# Changing a minibinder against a fungal chitin-binding domain

The surface this binder covers includes an exposed strand edge, a patch of aromatic side chains, and a helix and loop bearing leucines. It belongs to a chitin-binding type-4 domain-containing protein from Agaricomycetes. All structures and outcomes here come from prediction, and none has been measured experimentally.

Target sequence: MFTKCFLITALAAIGASAHGVVTTPTPRGTGSTHKAACGAAVAKKLTDDLTGPIENSLAVVDSSTTDACNLLQCRGFTYADNKAKVQTYSVGDVVDFEIDLVAHHTGYANVSVIDLASNTAIERLFTWPVYADSTLGPSKWPKNDTEFSVTIPDVSSECATAGACAIQWFWYATENSQTYESCVDFVIG

Starting binder, 64 residues: MKIVLPDGDSVELDPSDNASKSVPTSSGKKVRASIQKLFDDDDEDEYLILITDKNGEIYIVIVQ

Predicted starting complex, target first:
Amino acid sequence: MFTKCFLITALAAIGASAHGVVTTPTPRGTGSTHKAACGAAVAKKLTDDLTGPIENSLAVVDSSTTDACNLLQCRGFTYADNKAKVQTYSVGDVVDFEIDLVAHHTGYANVSVIDLASNTAIERLFTWPVYADSTLGPSKWPKNDTEFSVTIPDVSSECATAGACAIQWFWYATENSQTYESCVDFVIG
Amino acid sequence: MKIVLPDGDSVELDPSDNASKSVPTSSGKKVRASIQKLFDDDDEDEYLILITDKNGEIYIVIVQ
Repeated sequence: MFTKCFLITALAAIGASAHGVVTTPTPRGTGSTHKAACGAAVAKKLTDDLTGPIENSLAVVDSSTTDACNLLQCRGFTYADNKAKVQTYSVGDVVDFEIDLVAHHTGYANVSVIDLASNTAIERLFTWPVYADSTLGPSKWPKNDTEFSVTIPDVSSECATAGACAIQWFWYATENSQTYESCVDFVIG
Repeated sequence: MKIVLPDGDSVELDPSDNASKSVPTSSGKKVRASIQKLFDDDDEDEYLILITDKNGEIYIVIVQ
């Protein structure tokens, strides 16, 4: 965990490496609202590789990228483009997650309910103090890095309307200073 | 909240304002900033802050 003021200058150089995305439940993706908000170049970068870090899009921010482009909310994908993917849950439902973890670079991760209006985690559903540990070979990878379940907490007052909340998988690959977000829209019903 | 950039410039952000937006730095430059509030393992506030400028310099800063 970094201090109160921490500065990372990242130039997208290289190659490769720590990549991941939620595959189950069905995650947010791009659409016309995303493209209008973020501009064609950013939207294309984020869509061409759904597993890539948010930082890959930053090199292509240009004058068509608007203030409606919020890269630190669900990778910049919007509820408006994803209304058909909204899951309906009840408090106490057990929801199975699958992550496509393409490469391992050590960091930390969590899964949270995000209040979309405030862009704030209001409940933490799962946490990994160490995630995608690059010192481990494949036979030692913890299963719950990529296959786990969360229990839907009582967020019925906050998440009663579709578009109010999403479940966000967040991973910061500390090893290479790369940020990943992937979201599942849901409503308590 | 004050974020100091590598060149010594700085930006003042209101952590209760969650919109992605252009803000001035202390030297008068414009950068884009966005904030997501998360919890850490201890339920203490953690802020993710993304700052980009028009030259392509980028920063993700974690504040606790």

Initially, the binder's fourth strand runs along the target's Asn119 to Arg124, while its fifth and sixth strands cover the target's Leu58, Leu72, Phe170 and Tyr172. Each mutant is built from the best design so far, the current lead, and compared with it. Changed residues always belong to the binder.

## Asn18 to Ser and Ile35 to Met

Q: How do a smaller loop residue and a more flexible strand residue compare with the start?

A: The mutant ranks better and becomes the current lead. Ser18 keeps Asn18's hydrogen bond to the backbone of target Ser118 but loses its packing and its bond to target Ala117. Met35 preserves a backbone bond to target Asn119. The pose shifts, bringing binder Ile58 against target Val61 and binder Ile60 against target Leu72. That packing may help, but neither change can be credited alone.

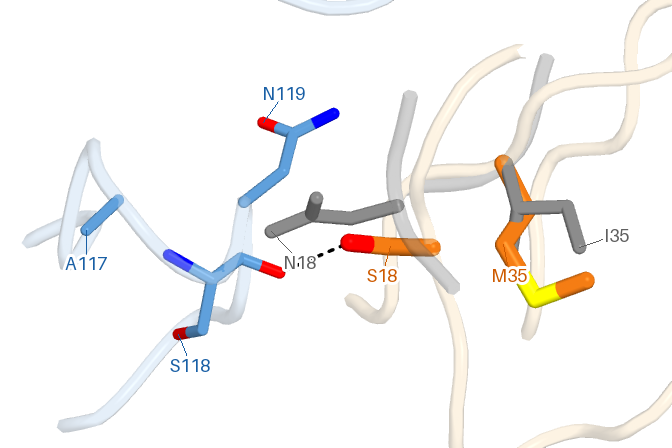
Asn18 to Ser and Ile35 to Met near target Ser118 and Asn119, with old side chains gray, new ones orange and target residues blue. Dashes in these pictures mark polar contacts in a single prediction; the text counts only contacts that most of the models share.

## Gln36 to Phe and Ile49 to Val

Q: What follows from an aromatic ring at 36 and a shorter side chain at 49?

A: Predicted binding is weaker. Gln36 hydrogen-bonds to the target's Asn119, Gln168 and Leu72 backbone. In a shifted pose, Phe36 packs against the target's Leu72, Gln73, Ile114, Asn119 and Thr120, but its ring cannot replace those bonds, a likely cost. Position 49 only grazes target Leu72 either way.

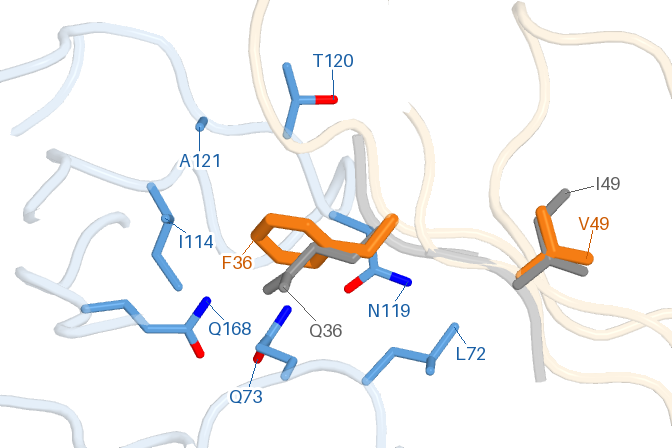
Gln36 to Phe and Ile49 to Val, with target Leu72, Asn119 and Gln168.

## Ser18 to Thr

Q: What does an added methyl group do in this loop?

A: The mutant is far superior by the score, and Thr18 is carried forward. Like serine, it hydrogen-bonds to the backbone of target Ser118, and the pose shifts. Threonine's branching may steady the loop, though the contacts do not explain so large a gain.

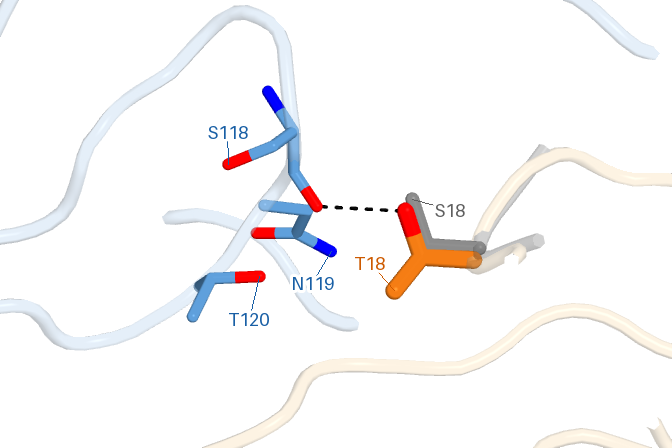
Ser18 to Thr beside target Ser118, Asn119 and Thr120.

## Leu38 to Arg and Phe39 to His

Q: How does the fourth strand respond to more polar side chains?

A: The calculation strongly disfavors the pair, and it yields no reliable pose. In the current lead, Leu38 rests on target Phe170, while Phe39 lightly touches the target's Asn110, Ala121 and Arg124. Burying arginine's charge in place of leucine could be costly, but histidine may share the blame.

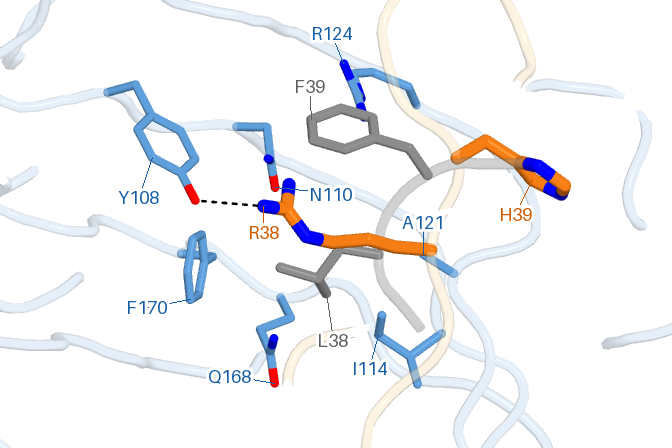
Leu38 to Arg and Phe39 to His, with target Ala121, Arg124 and Phe170.

## Gln36 to Lys and Ile58 to Phe

Q: What happens with a positive charge at 36 and a ring at 58?

A: Predicted affinity falls sharply. The model cannot place this binder with confidence, so its contacts are unknown. Lysine can donate hydrogen bonds but, unlike Gln36, cannot accept them. Phenylalanine may also crowd the target's Leu58 and Val61, where binder Ile58 sat. Either could be responsible.

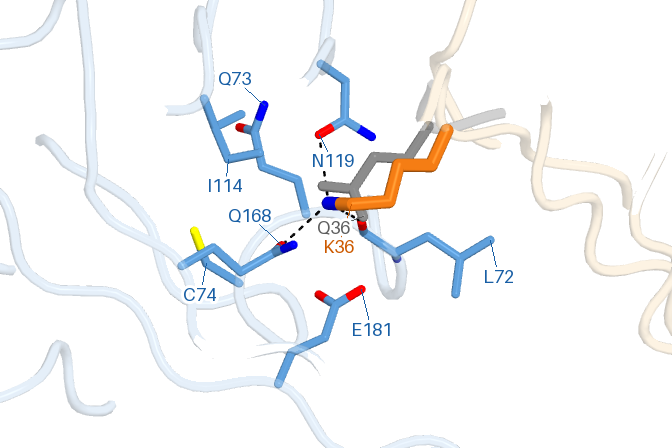
Gln36 to Lys, with target Leu72, Asn119 and Gln168.

## Ile60 to Glu

Q: How does an acidic residue fare on the sixth strand?

A: It ranks far worse. Ile60 packs against the target's Ile54, Glu55, Leu58 and Leu72. Glu60 gains a hydrogen bond to target Thr179 but gives up that packing and brings its negative charge close to target Glu55. Repulsion and lost hydrophobic contact probably both matter. The pose also shifts, and binder Leu50 and Ile58 lose contact with target Leu71 and Val61, respectively.

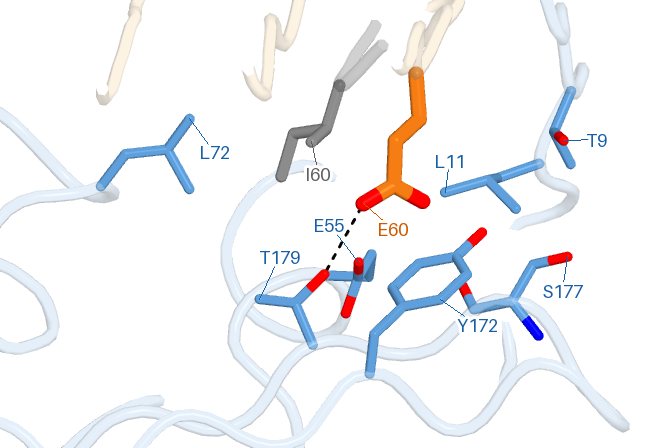
Ile60 to Glu near target Glu55, Leu72 and Thr179.

## Glu46 to Gln and Val61 to Tyr

Q: What comes of removing a charge at 46 and enlarging position 61?

A: The ranking is essentially unchanged, and the current lead stays. Gln46 packs on and hydrogen-bonds to target Tyr108 just as glutamate does, suggesting that this contact needs no charge. Neither valine nor tyrosine at binder position 61 touches the target consistently.

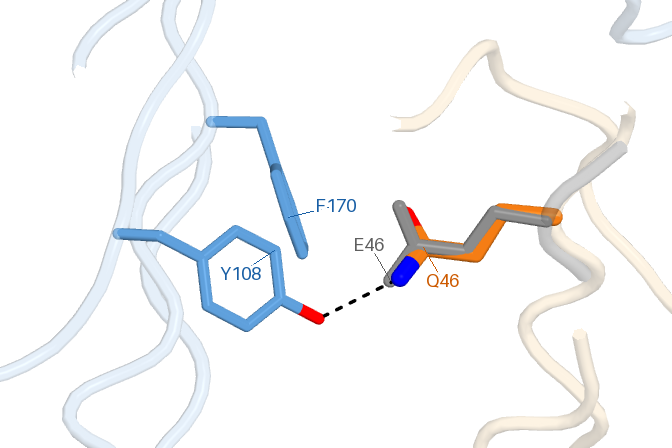
Glu46 to Gln, with target Tyr108 and Phe170.

## Lys37 to Arg and Leu48 to Val

Q: Do these swaps within a chemical class matter?

A: Predicted binding stays about level, so neither is kept. Arg37 retains the backbone bonds to the target's Asn119 and Ala121, which need no particular side chain, and still packs on target Thr120. Val48, though shorter than leucine, still reaches the target's Leu72 and Phe170.

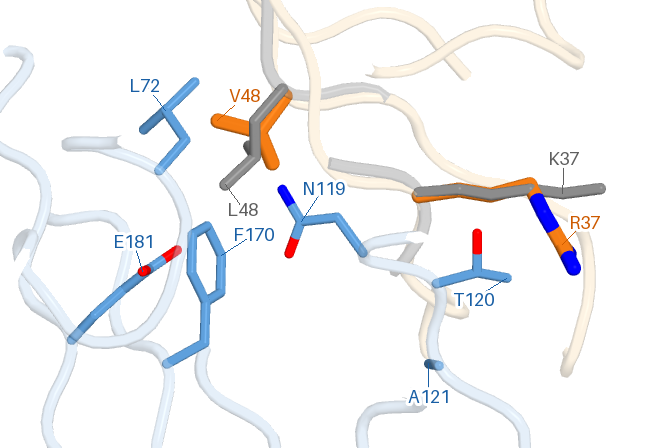
Lys37 to Arg and Leu48 to Val, with target Leu72, Asn119, Ala121 and Phe170.

## Leu5 to Ala and Val61 to Leu

Q: What is the effect of resizing side chains on the first and sixth strands?

A: The mutant is inferior by the score. Neither original residue has a steady target contact. After a shift in pose, Ala5 brushes target Leu7 and Leu61 brushes target Phe6. Such faint contacts do not explain the decline; removing Leu5 might loosen the binder's own fold.

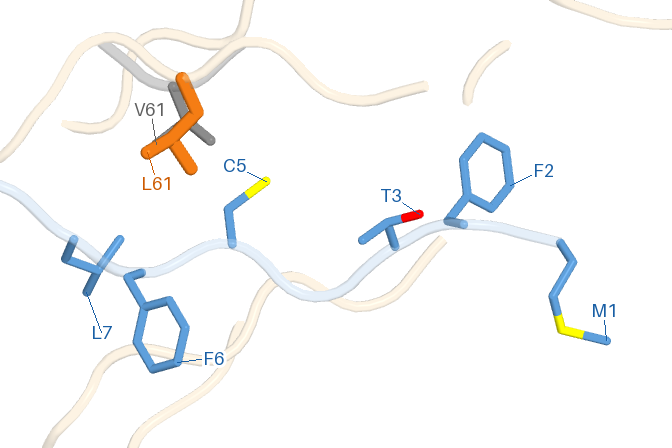
Val61 to Leu near target Phe6 and Leu7.

## Gln36 to Phe and Ile58 to Val

Q: How does Phe36 fare alongside a smaller residue at 58?

A: Predicted binding is much weaker. Phe36 again trades hydrogen bonds for packing, while Val58 still touches the target's Leu58 and Val61. The pose shifts, and binder Met35 loses its backbone bond to target Asn119. Each mutant replacing Gln36 has ranked worse, which points to its amide, although each also carries another change.

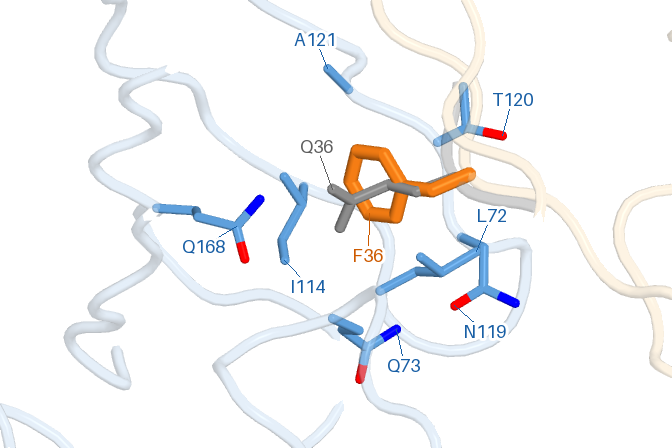
Gln36 to Phe among target Leu72, Ile114, Asn119 and Gln168.

## Asp42 to Asn and Thr52 to Lys

Q: What does a more positive charge do at the interface's margins?

A: The calculation favors this mutant, which takes over as the current lead. Neither old residue contacts the target steadily in the preceding lead. Asn42 now just reaches target Arg124, and Lys52 skims target Val61. Making the binder less negative might suit the nearby target acids Glu55 and Asp67, but the contacts offer no clear explanation and cannot separate the changes.

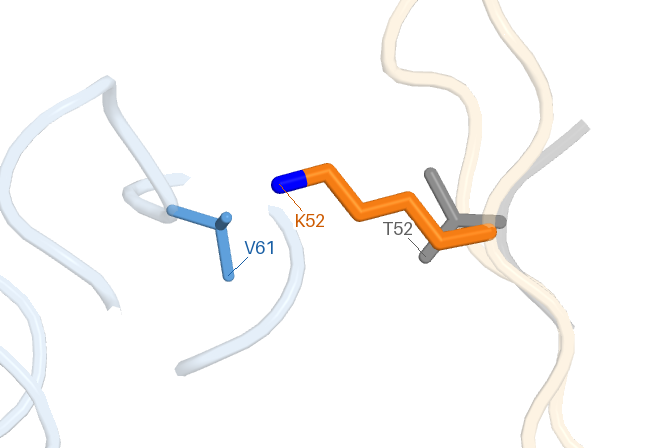
Thr52 to Lys beside target Val61.

## Val4 to Asp and Asp41 to Glu

Q: What results from a new acid at 4 and a longer one at 41?

A: The calculation shows no real preference, leaving the current lead in place. Asp4 loses valine's slight touch on target Ile8. Asp41 hydrogen-bonds to target Thr127 and packs on target Pro129, whereas Glu41 makes a backbone bond with target Arg124. One polar contact may offset the other.

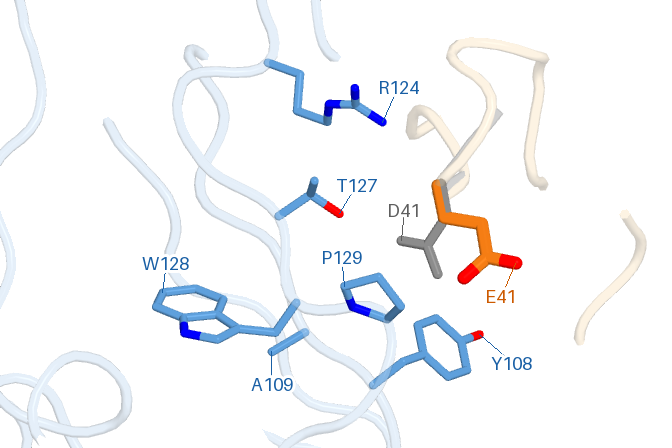
Asp41 to Glu, with target Arg124, Thr127 and Pro129.

## Ile62 to Phe

Q: How does a ring fare against the target's aromatic patch?

A: Predicted affinity falls. Ile62 packs on target Tyr172, and Phe62 extends this to the target's Tyr108 and Phe170. Binder Lys2 also gains contacts near the target's N-terminus. However, binder Phe39, Asp40 and Asp41 lose contacts with target Ile122, Arg124 and Thr127, respectively. The larger ring seems to gain local packing at the expense of the strand edge.

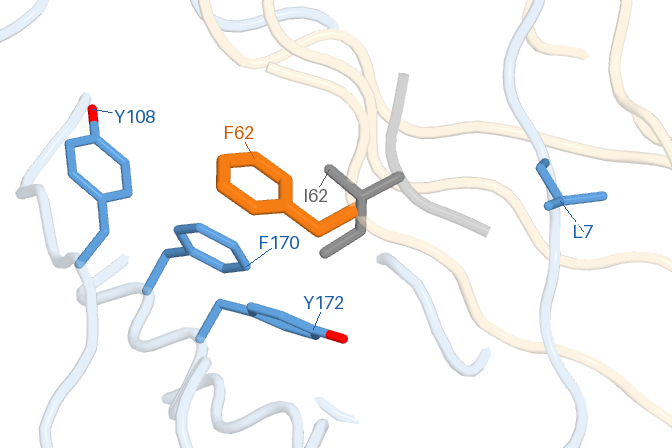
Ile62 to Phe against target Tyr108, Phe170 and Tyr172.

## Arg32 to Phe and Phe39 to Leu

Q: What happens when the fourth strand gains a ring at 32 and loses one at 39?

A: The mutant ranks worse. Phe32 still touches target Asp67 but cannot form arginine's salt bridge. In the current lead, Phe39 lies along the target's Ala121 to Arg124 and makes a backbone bond with target Asn110; Leu39 keeps only the packing on Arg124. Both losses are plausible causes.

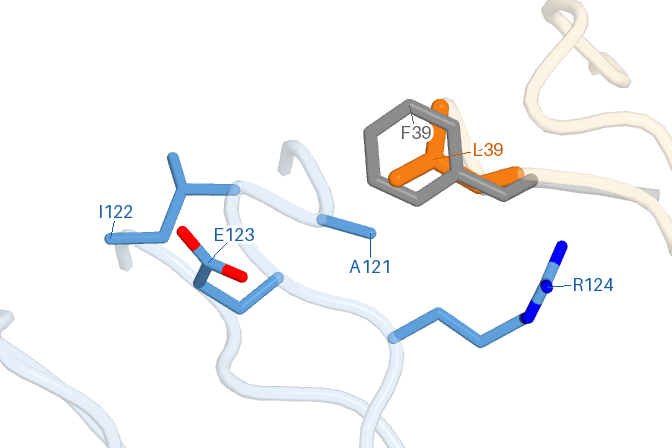
Phe39 to Leu along target Ala121 to Arg124.

## Ile60 to Met

Q: How does a longer, uncharged side chain do at 60?

A: It is disfavored by the calculation. Met60 keeps isoleucine's contacts with the target's Glu55 and Leu58 and adds the target's Ile54, Leu72 and Thr179, so lost packing is not the explanation. Glutamate and methionine are both longer and more flexible than isoleucine, suggesting that this site prefers a compact, branched shape.

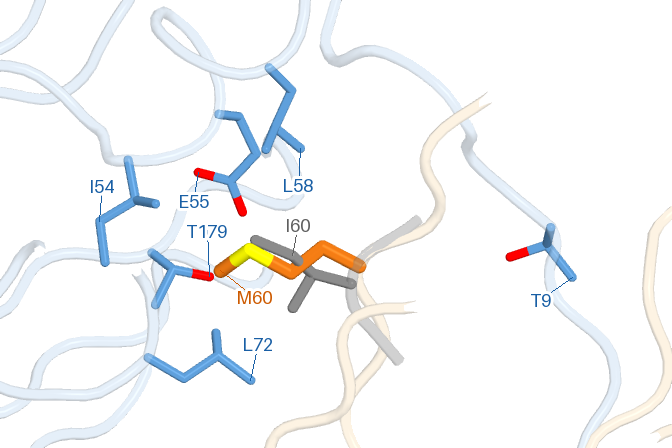
Ile60 to Met among target Ile54, Glu55, Leu58, Leu72 and Thr179.

## Ser34 to Thr and Asp41 to Glu

Q: What does Glu41 do when paired with a methyl group added at 34?

A: Predicted affinity hardly moves, and the changes are not kept. Thr34 lightly touches the target's Asn70 and Leu72, where serine has no steady contact. Glu41 again swaps the bond to target Thr127 for a backbone bond with target Arg124, this time staying against target Pro129. Either acid appears acceptable.

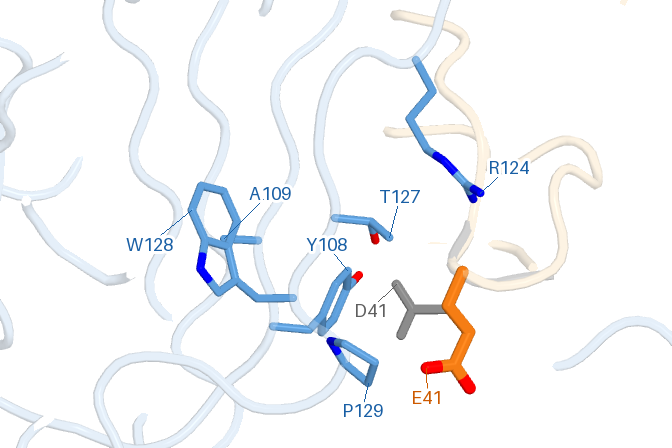
Asp41 to Glu near target Arg124, Thr127 and Pro129.

## Arg32 to Phe and Ser34 to Thr

Q: How do Phe32 and Thr34 behave together?

A: The combination is far inferior by the score. The salt bridge to target Asp67 disappears, and Phe32 settles against the target's Leu58, Val61 and Thr65, while Thr34 packs on target Leu72. The pose shifts, weakening the contacts of binder Phe39 and Asp40 with the strand edge. Since Thr34 was tolerated earlier, losing Arg32 is the likelier cause, though the changes may interact.

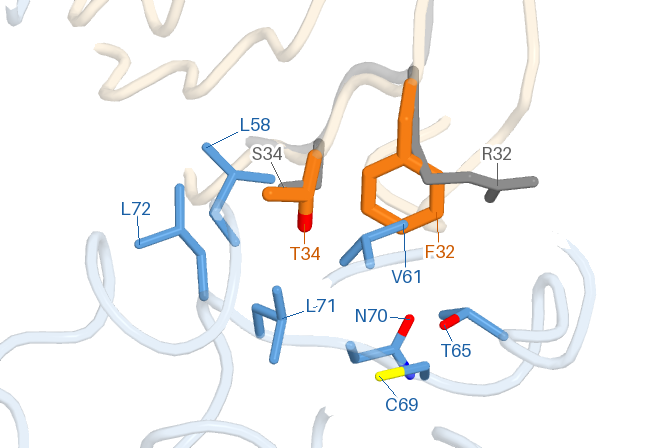
Arg32 to Phe and Ser34 to Thr near target Leu58, Val61, Thr65 and Leu72, with the old binder laid onto the new pose.

## What this target wants from a binder

The best design carries Thr18, Met35, Asn42 and Lys52. It ranks far better than the start, and its interface is predicted with confidence.

Final sequence: MKIVLPDGDSVELDPSDTASKSVPTSSGKKVRASMQKLFDDNDEDEYLILIKDKNGEIYIVIVQ

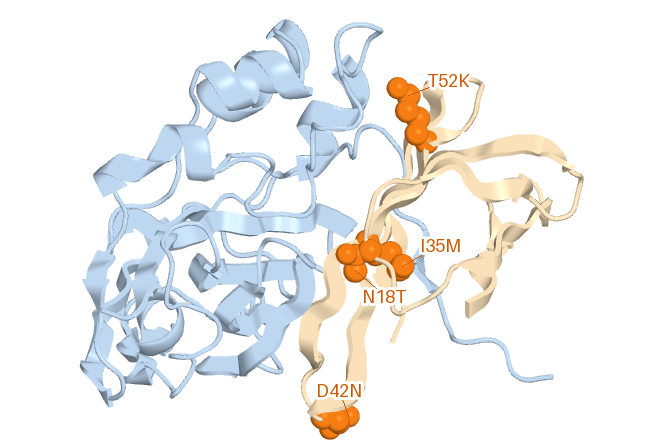
The whole final complex, with the target pale blue, the binder pale orange and side chains that differ from the start as orange spheres.

The predictions favor a fourth strand whose backbone at positions 35, 37 and 40 bonds to the target's Asn119, Ala121 and Arg124. Threonine is preferred over serine at 18, beside target Ser118. Changes made in pairs also point to an amide at 36, arginine at 32 facing target Asp67, and phenylalanine at 39 along the strand edge.

Hydrophobic side chains of moderate size carry the rest of the modelled interface: leucines at 38, 48 and 50 over the target's Phe170, Leu72 and Leu71, and isoleucines at 58, 60 and 62 against its helix and Tyr172. There appears to be latitude for arginine at 37, glutamate at 41, glutamine at 46 and valine at 48.

The predictions disfavor an acid at 60 next to target Glu55, methionine at 60, phenylalanine at 62, and trading the polar contacts at 32 or 36 for aromatic bulk. On this surface, touching more target residues is no guarantee of stronger predicted binding.